Mutating a minibinder against an archaeal TfoX N-terminal domain protein

The target was a TfoX N-terminal domain-containing protein from a Thermoplasmata archaeon, possibly a single domain of a longer chain. The binder was a helical miniprotein of 75 residues.

Target sequence: MKLYHEERMDPIREAFEADVLLMPDVFPRKMMGCPCYMAGNKMFATIEDDAIVITKLGEEDRETLMAEHDAGPFTHGTKVMSKWMKVPIEKEDDLDVILPFVVKSYEAAAKEYEAGR

Starting binder: VEEALKALFEAAFRLVNSFPNIDEDYRELMEFYVRAYYEKILAYIRSGEYEKARRDLEEFLRDFLEFIEQEARLQ

Folding the sequences together gives this model.
Amino acid sequence: MKLYHEERMDPIREAFEADVLLMPDVFPRKMMGCPCYMAGNKMFATIEDDAIVITKLGEEDRETLMAEHDAGPFTHGTKVMSKWMKVPIEKEDDLDVILPFVVKSYEAAAKEYEAGR
Amino acid sequence: VEEALKALFEAAFRLVNSFPNIDEDYRELMEFYVRAYYEKILAYIRSGEYEKARRDLEEFLRDFLEFIEQEARLQ
Repeated sequence: MKLYHEERMDPIREAFEADVLLMPDVFPRKMMGCPCYMAGNKMFATIEDDAIVITKLGEEDRETLMAEHDAGPFTHGTKVMSKWMKVPIEKEDDLDVILPFVVKSYEAAAKEYEAGR
Repeated sequence: VEEALKALFEAAFRLVNSFPNIDEDYRELMEFYVRAYYEKILAYIRSGEYEKARRDLEEFLRDFLEFIEQEARLQ
């Protein structure tokens, strides 16, 4: 069960990282072959095949993603993580419209990280 | 076989939960993947697709141990 295929997804990951790694205290990790992105030790996004998963958004931003960017709750099998948004991505150019939401998730994670220091 | 598989994946869940400073969302994502692998491998075993079960178990063990090593180093 491979969820991230490097040959297909690395161009998208590289484009994502070009913007995301510029933010303070961003550290990439890997989980089961999938890139994960941390503000300090707090996760705010991960990449799966053909999708960005955004994990620390408020309800209003989640509703906007679902309405405008074909996002849905993160799910595999019978488990649903209703507060995590899986946003479909076909190509690098699709990242520009979702990046503001990734930044908002980063800001929430960074705030949690600073509070736990 | 199924009993051994269950015991293996229960141990994997305990290892994921052994990190005291791990982010809750990050831990939940890992638990989510551990469960997904267990369910898929179990289904392959029950359908007699043993080569597929073995392939996915090998993939899981490699990537899971890499995760555990990564997180142990960061603690």

The site lay mostly on the target's strands and loops. It offered a methionine-rich surface (Met1, Met31, Met32, Met38, Met43 and Met81), the rings of Phe74, His76 and Trp84, and charged residues including Arg29, Glu48, Lys56 and Lys79. The binder met it with its second and third helices and the loop leading into the second.

All structures and binding changes here were computed, not measured. A script chose the mutations, and each variant was built from and compared with the working design, the best one up to that point.

The mutation p.Asp63Lys in the binder was expected to raise affinity for the target. Both the old and new side chains lay against target Met32 from the third helix, and elsewhere binder Asp25 gained a hydrogen bond to target Trp84. Lysine's long hydrocarbon stem may suit a methionine neighbor better than a short carboxylate does. This variant became the working design.

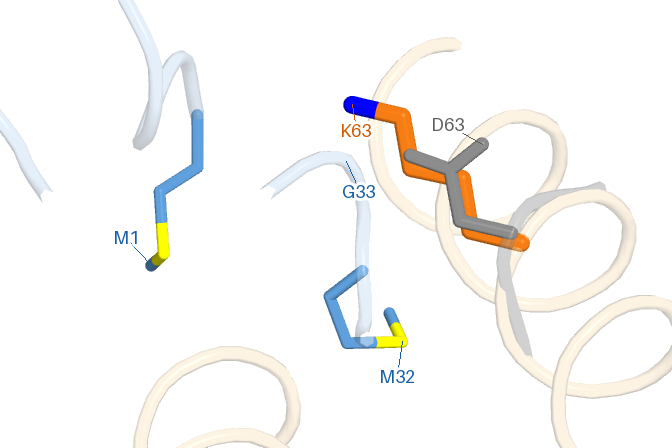
The p.Asp63Lys site near target Met1, Met32 and Gly33, with the old side chain gray, the new one orange and target residues blue. Only one of the repeated predictions is pictured each time, with dashes for its possible hydrogen bonds; the text goes by what most predictions agree on, which may be fewer bonds.

Following p.Leu74Asn, the complex showed improved predicted binding. Late in the third helix, the asparagine rested against target Arg29 just as the leucine had. A polar amide may be more comfortable beside a charged group, but no new bond appeared to explain the gain. The mutation was carried forward alongside Lys63.

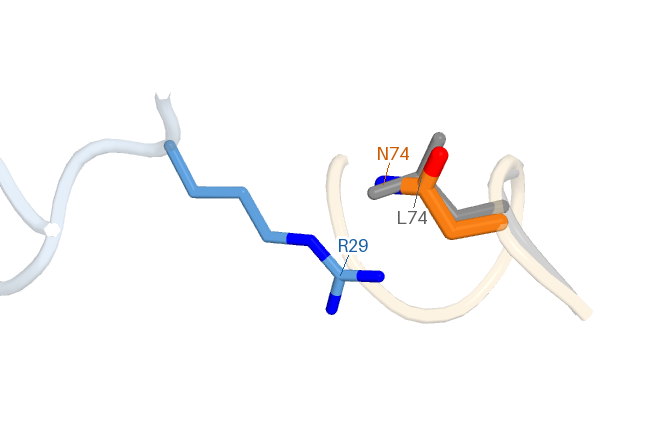
The p.Leu74Asn site beside target Arg29.

In this binder, p.Met30Ala reduced modeled binding. Methionine in the second helix had reached both Met31 and Met32 of the target, whereas alanine reached only Met31. Binder Phe64 came against Met32 and binder Tyr26 bonded to the backbone of target Lys30, but the bond from Asp25 to target Trp84 disappeared. The shorter side chain probably left a nonpolar patch underfilled, and the variant was dropped.

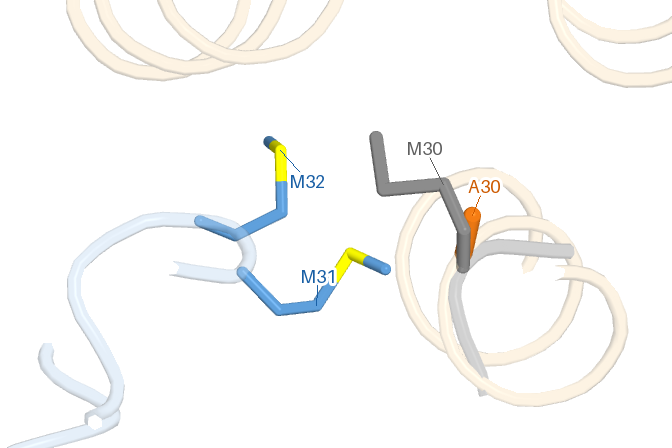
The p.Met30Ala site with target Met31 and Met32.

After p.Arg35Val, predicted affinity stayed about level with the working design. The arginine, on the second helix, had sat near the similarly charged target Lys79. Valine removed that pairing but found no lasting partner, and binder Phe32 lost contact with target Met81. Any repulsion relieved was apparently minor or offset, and Arg35 was retained.

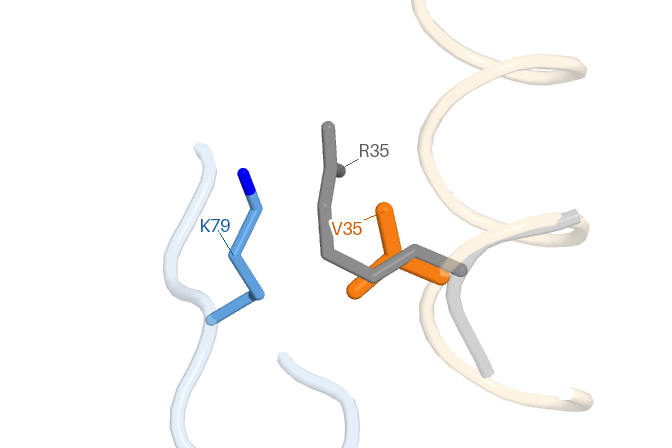
The p.Arg35Val site near target Lys79.

With p.Tyr26Trp, computed target binding was diminished. Tyrosine, early in the second helix, had nestled among target Met31, Cys36, Met38 and Met43. Tryptophan kept these and added Arg29, yet binder Asn21 and Gln70 lost their hydrogen bonds to target Asn41 and Lys30, and binder Leu29 left target Thr46. The bulkier ring may have nudged its neighbors out of place. Tyrosine stayed.

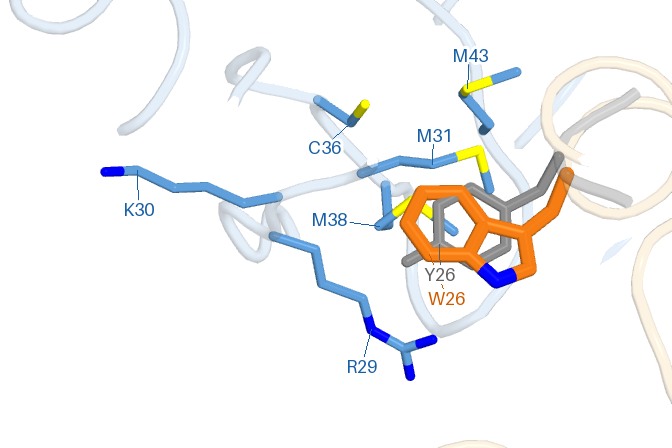
The p.Tyr26Trp site with target Arg29, Met31, Cys36, Met38 and Met43.

The modeled complex suggested that p.Asp25Asn, p.Asp56Asn and p.Phe60Ser together greatly loosened binding. Binder Asn25 gave up the salt bridge to target Lys56 and the hydrogen bond to Trp84, bonding to the backbone of Thr55 instead. On the third helix, Asn56 still bonded to the backbone of target Met1, while Ser60 only grazed the Met32 that phenylalanine had covered. Lost charge and lost nonpolar cover were both plausible causes, and the set was discarded.

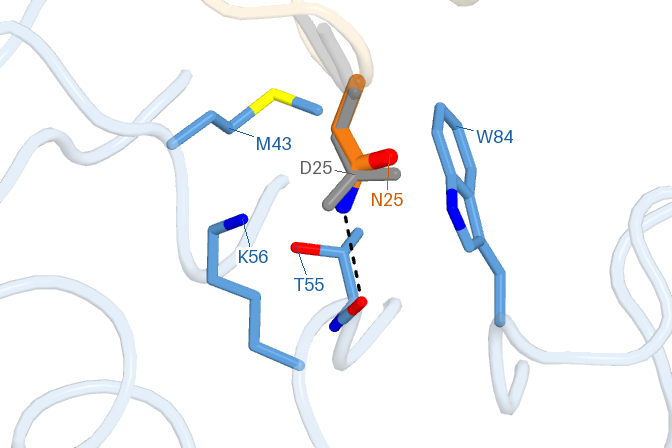
The p.Asp25Asn site with target Thr55, Lys56 and Trp84.

The combination of p.Tyr37Phe, p.Phe64Asn and p.Phe67Tyr was expected to lower affinity sharply. Without a hydroxyl, binder residue 37 still leaned on target Met1 and Met32 but could not bond to the Met1 backbone. Tyr67 drew back from target Met31. Residue 64 was marginal to the interface in either form, so asparagine there may instead have disturbed the binder's own packing. No mutation could be blamed individually, and none was kept.

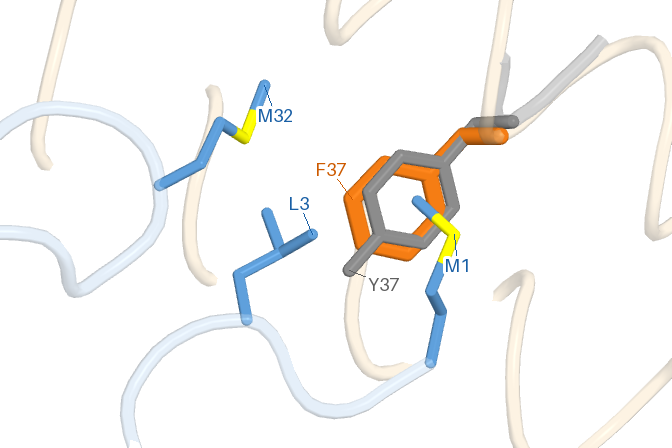
The p.Tyr37Phe site with target Met1, Leu3 and Met32.

Following p.Tyr33Ser, the complex showed severely impaired predicted binding. From the middle of the second helix, tyrosine had spanned target Leu3, Met31, Met32 and His76 and hydrogen-bonded to Glu48. Serine retained only Met32, and binder Leu29 slipped off target Phe74. Serine has a hydroxyl too, but presumably lacked the ring needed to fill the space and deliver that group to Glu48. The variant was rejected.

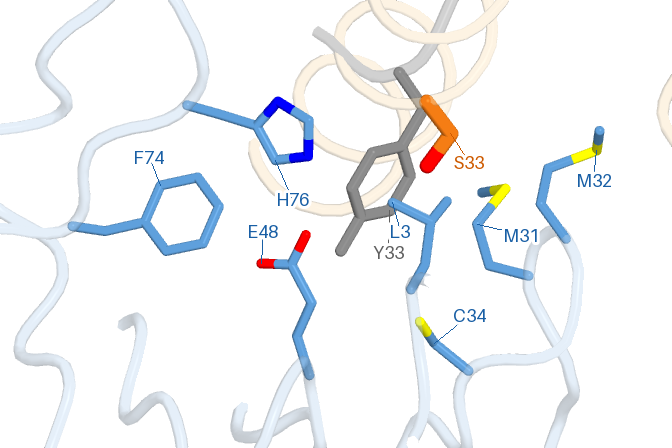
The p.Tyr33Ser site with target Leu3, Met31, Met32, Glu48 and His76.

In this binder, p.Phe32Tyr did not appreciably alter modeled binding. The second-helix ring stayed against target Phe74, His76, Lys79 and Met81, relinquishing only Thr75. The added hydroxyl formed no bond and seemed merely tolerated, so the working design kept phenylalanine.

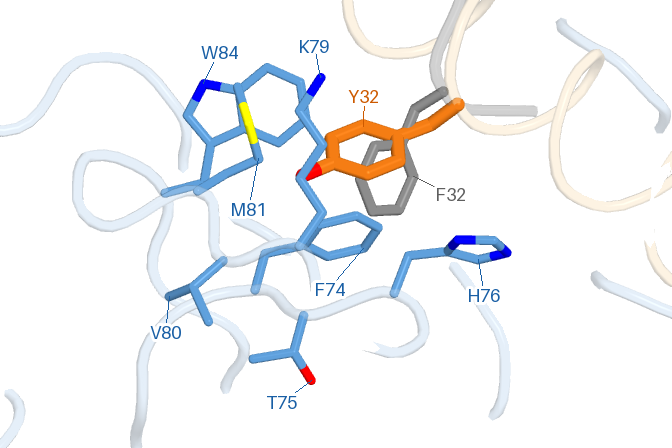
The p.Phe32Tyr site with target Phe74, Thr75, His76, Lys79 and Met81.

After p.Asp23Thr, p.Phe32Trp and p.Glu59Pro, the binder showed a large loss in predicted affinity. In the loop, Asp23 had formed a salt bridge with target Lys56 and a hydrogen bond to the Met43 backbone, and threonine traded these for the Asn41 backbone. Trp32 held only target His76 and Lys79. Pro59 lost the bond to the target's Met1 backbone and, as a proline, may have strained the third helix. The causes could not be separated, and all were set aside.

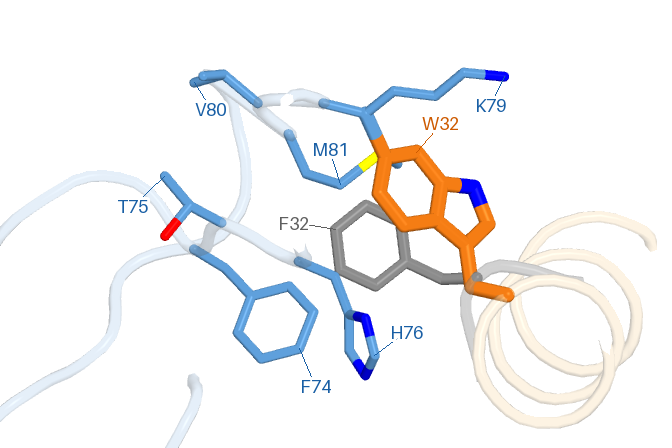
The p.Phe32Trp site with target Phe74, His76, Lys79 and Met81.

With p.Tyr26Phe, computed binding was weakened. The ring gained target Arg29 but lost Met43. Nearby, binder Asp23 switched its salt bridge from target Lys56 to Lys42, and the hydrogen bonds from Asn21 to target Asn41 and from Asp25 to target Trp84 were lost. Since tryptophan had also fared worse, tyrosine's particular shape seemed to seat this region best, though its hydroxyl showed no bond to the target. It was again retained.

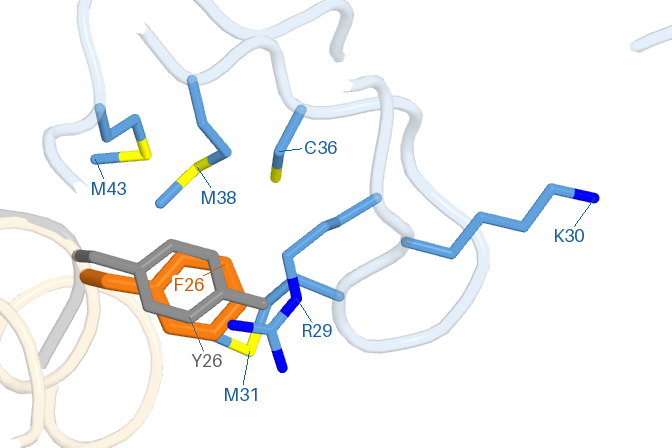
The p.Tyr26Phe site with target Arg29, Met31, Cys36, Met38 and Met43.

The modeled complex suggested that p.Asp23Asn, p.Asp56Pro and p.Phe67His loosened binding considerably. Asn23 touched target Asn41 and Lys42 but held neither Lys56 nor the Met43 backbone. Pro56 put a proline in the third helix and surrendered the bond to target Met1, while His67 stayed on Met31. Binder Asp25 and Glu28 also lost interactions with target Trp84. A need for charge at position 23 would fit this result but was not isolated, and the variant was dropped.

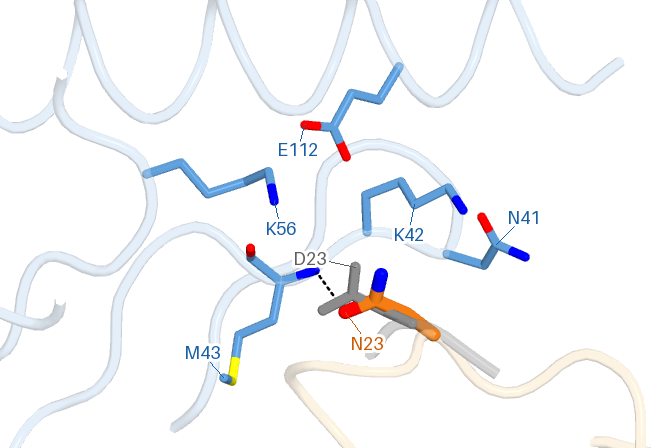
The p.Asp23Asn site with target Asn41, Lys42, Met43 and Lys56.

The mutation p.Lys63Asn was expected to lower affinity. Asparagine still met target Met32, and binder Glu59 even gained a bond to the backbone of target Lys2, so the contacts did not explain the decline. Lysine had now outperformed both a short acid and a short amide, suggesting that its length or positive charge mattered. It remained in place.

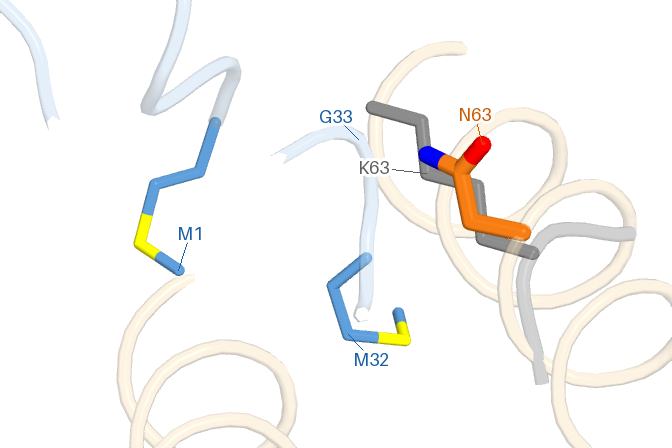
The p.Lys63Asn site near target Met1, Met32 and Gly33.

Following p.Asp23His, p.Asp56Thr and p.Lys63Gln, predicted binding was heavily impaired. His23 shifted to target Met38 and Asn41, abandoning Lys56 and the Met43 backbone. Thr56 lost the bond to target Met1, while Gln63 stayed against Met32. Binder Glu39 gained a bond to target Thr78, but Asn21, Asp25 and Tyr26 each lost an interaction. The loop's anchoring may have been upset, although any of the mutations could have contributed. None was carried forward.

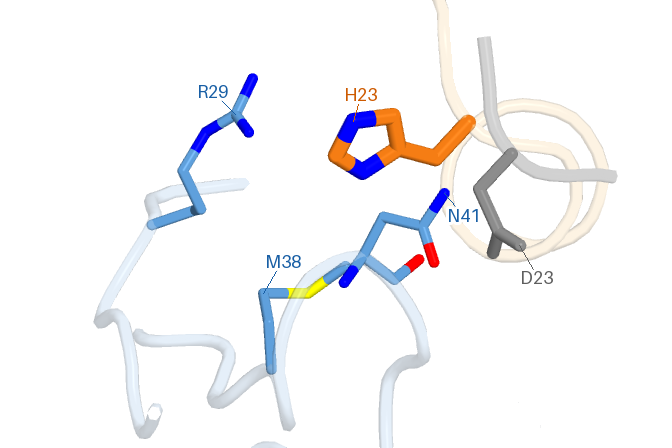
The p.Asp23His site with target Arg29, Met38 and Asn41, with the old binder laid onto the new pose.

In this binder, p.Leu29Glu reduced modeled binding. Leucine in the second helix had fitted among target Met31, Met43, Thr46, Phe74 and Trp84. Glutamate kept only Met31 and Trp84 and came close to target Glu48, while binder Glu28 and Phe32 lost some of their packing. An acid was probably ill suited to a largely nonpolar pocket bordered by another acid, and leucine was kept.

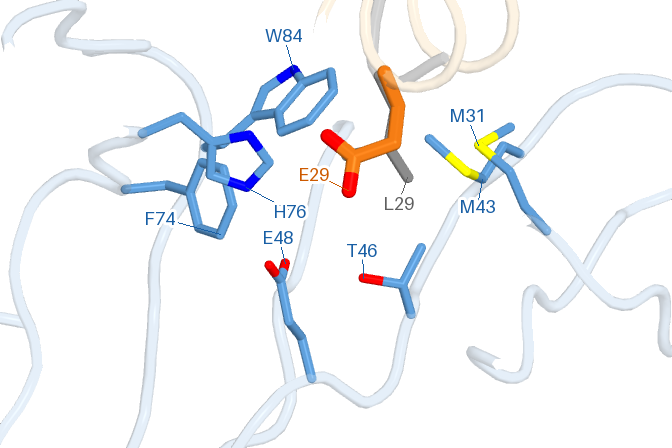
The p.Leu29Glu site with target Met31, Met43, Thr46, Glu48, Phe74 and Trp84.

After p.Phe32Ile, p.Glu39Lys and p.Ala72Glu, the binder showed a gain in predicted affinity. Ile32 left target Phe74 and Thr75, kept His76, Lys79 and Met81, and reached Trp84. Lys39 only brushed target Thr78, and residue 72 had no lasting target contact before or after. The gain came despite binder Leu29 leaving target Phe74 and Asp56 losing its bond to target Met1. A better fit of the branched side chain was possible, but so were charge effects from the other mutations. The whole set entered the working design.

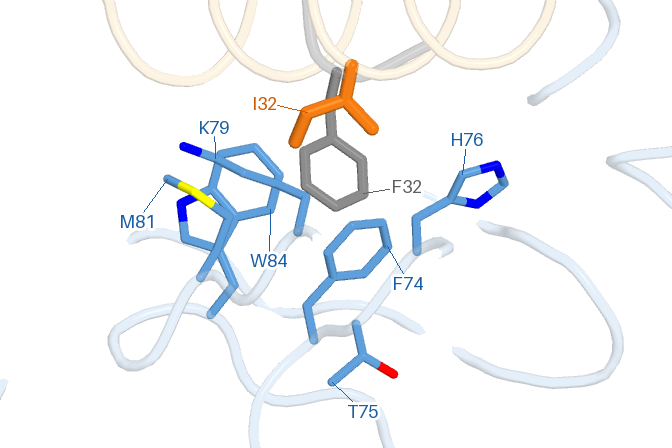
The p.Phe32Ile site with target Phe74, His76, Lys79, Met81 and Trp84.

With p.Glu71Asp, computed binding was greatly diminished. Glutamate on the third helix had both lain along target Arg29 and formed a salt bridge with it. Aspartate, one methylene shorter, kept the bridge but not the packing. Reach therefore seemed to matter as well as charge, though the loss was larger than the contacts readily explained. Glutamate stayed.

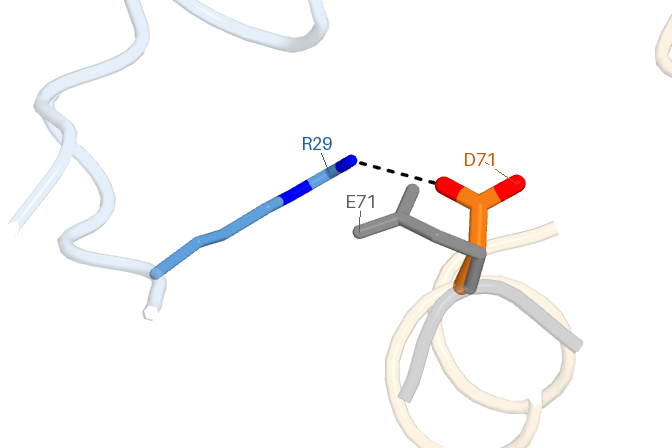
The p.Glu71Asp site beside target Arg29.

The modeled complex suggested that p.Asp25Arg loosened binding drastically. At the start of the second helix, aspartate had paired with target Lys56, hydrogen-bonded to Trp84 and rested against Thr55. The variant could not be placed reliably on the target, so its contacts were unknown. A long positive side chain facing Lys56 would likely bring repulsion and crowding. It was rejected.

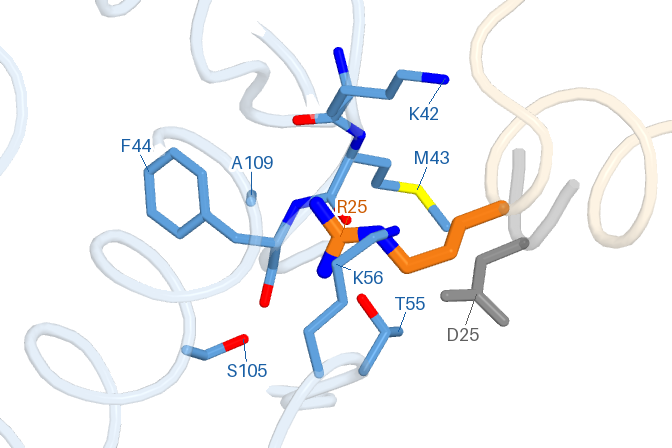
The p.Asp25Arg site with target Met43, Thr55 and Lys56, with the variant laid onto the earlier design's pose.

The mutation p.Gln70Glu was expected to leave affinity roughly intact. The third-helix side chain stayed against target Arg29 but lost its hydrogen bond to the Lys30 backbone, and binder Glu71 and Asn74 no longer packed against Arg29. Extra negative charge near the arginine may have offset these losses, although it formed no salt bridge. Glutamine was retained.

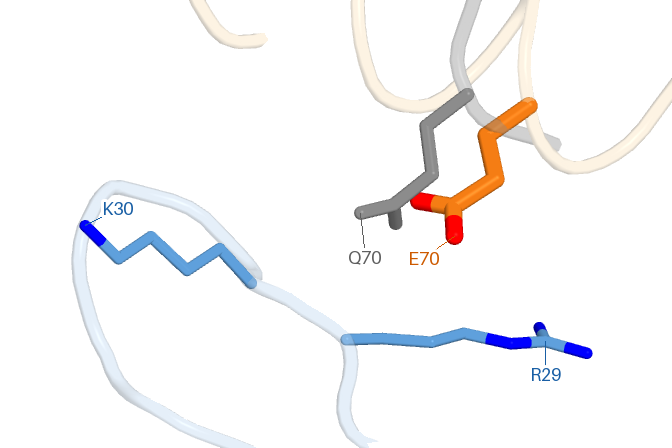
The p.Gln70Glu site with target Arg29 and Lys30.

The best design overall carried p.Phe32Ile, p.Glu39Lys, p.Asp63Lys, p.Ala72Glu and p.Leu74Asn. It was predicted to bind far better than the starting binder, through a confidently modeled interface.

Final binder: VEEALKALFEAAFRLVNSFPNIDEDYRELMEIYVRAYYKKILAYIRSGEYEKARRDLEEFLRKFLEFIEQEERNQ

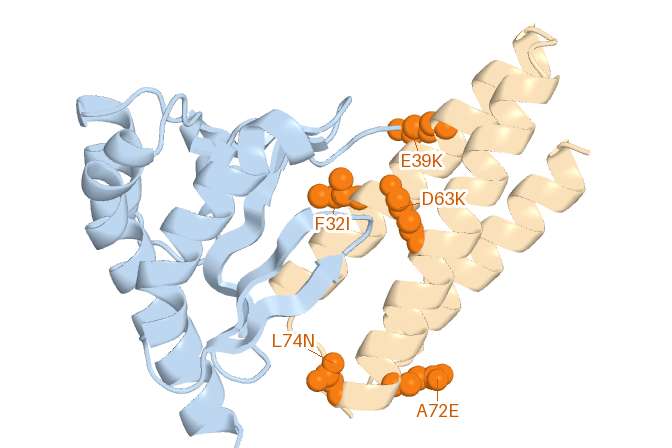
The whole final complex, with the target pale blue, the binder pale orange and side chains that differ from the start shown as orange spheres.

The predictions favored a binder that covered the target's methionines with well-fitted side chains from its second helix: tyrosine at 26, leucine at 29, methionine at 30 and, most strongly, tyrosine at 33, which also bonded to target Glu48. Binder position 32 accepted phenylalanine or tyrosine and held isoleucine in the best design. Tyr37, Phe60 and Phe67 completed the cover, though they were changed only in combinations. On the third helix, lysine was preferred at 63 and asparagine at 74.

Around that patch, the predictions favored acids facing the target's basic residues: binder Asp25 toward Lys56, with less direct support for Asp23, and a full-length glutamate at 71 toward Arg29. Binder positions 35 and 70 tolerated the substitutions tried. The changes to avoid were shrinking residue 30 or 33, swapping the ring at 26, placing an acid at 29, shortening residue 63 or 71, and reversing the charge at 25. Prolines in the third helix appeared only in variants predicted to bind much worse.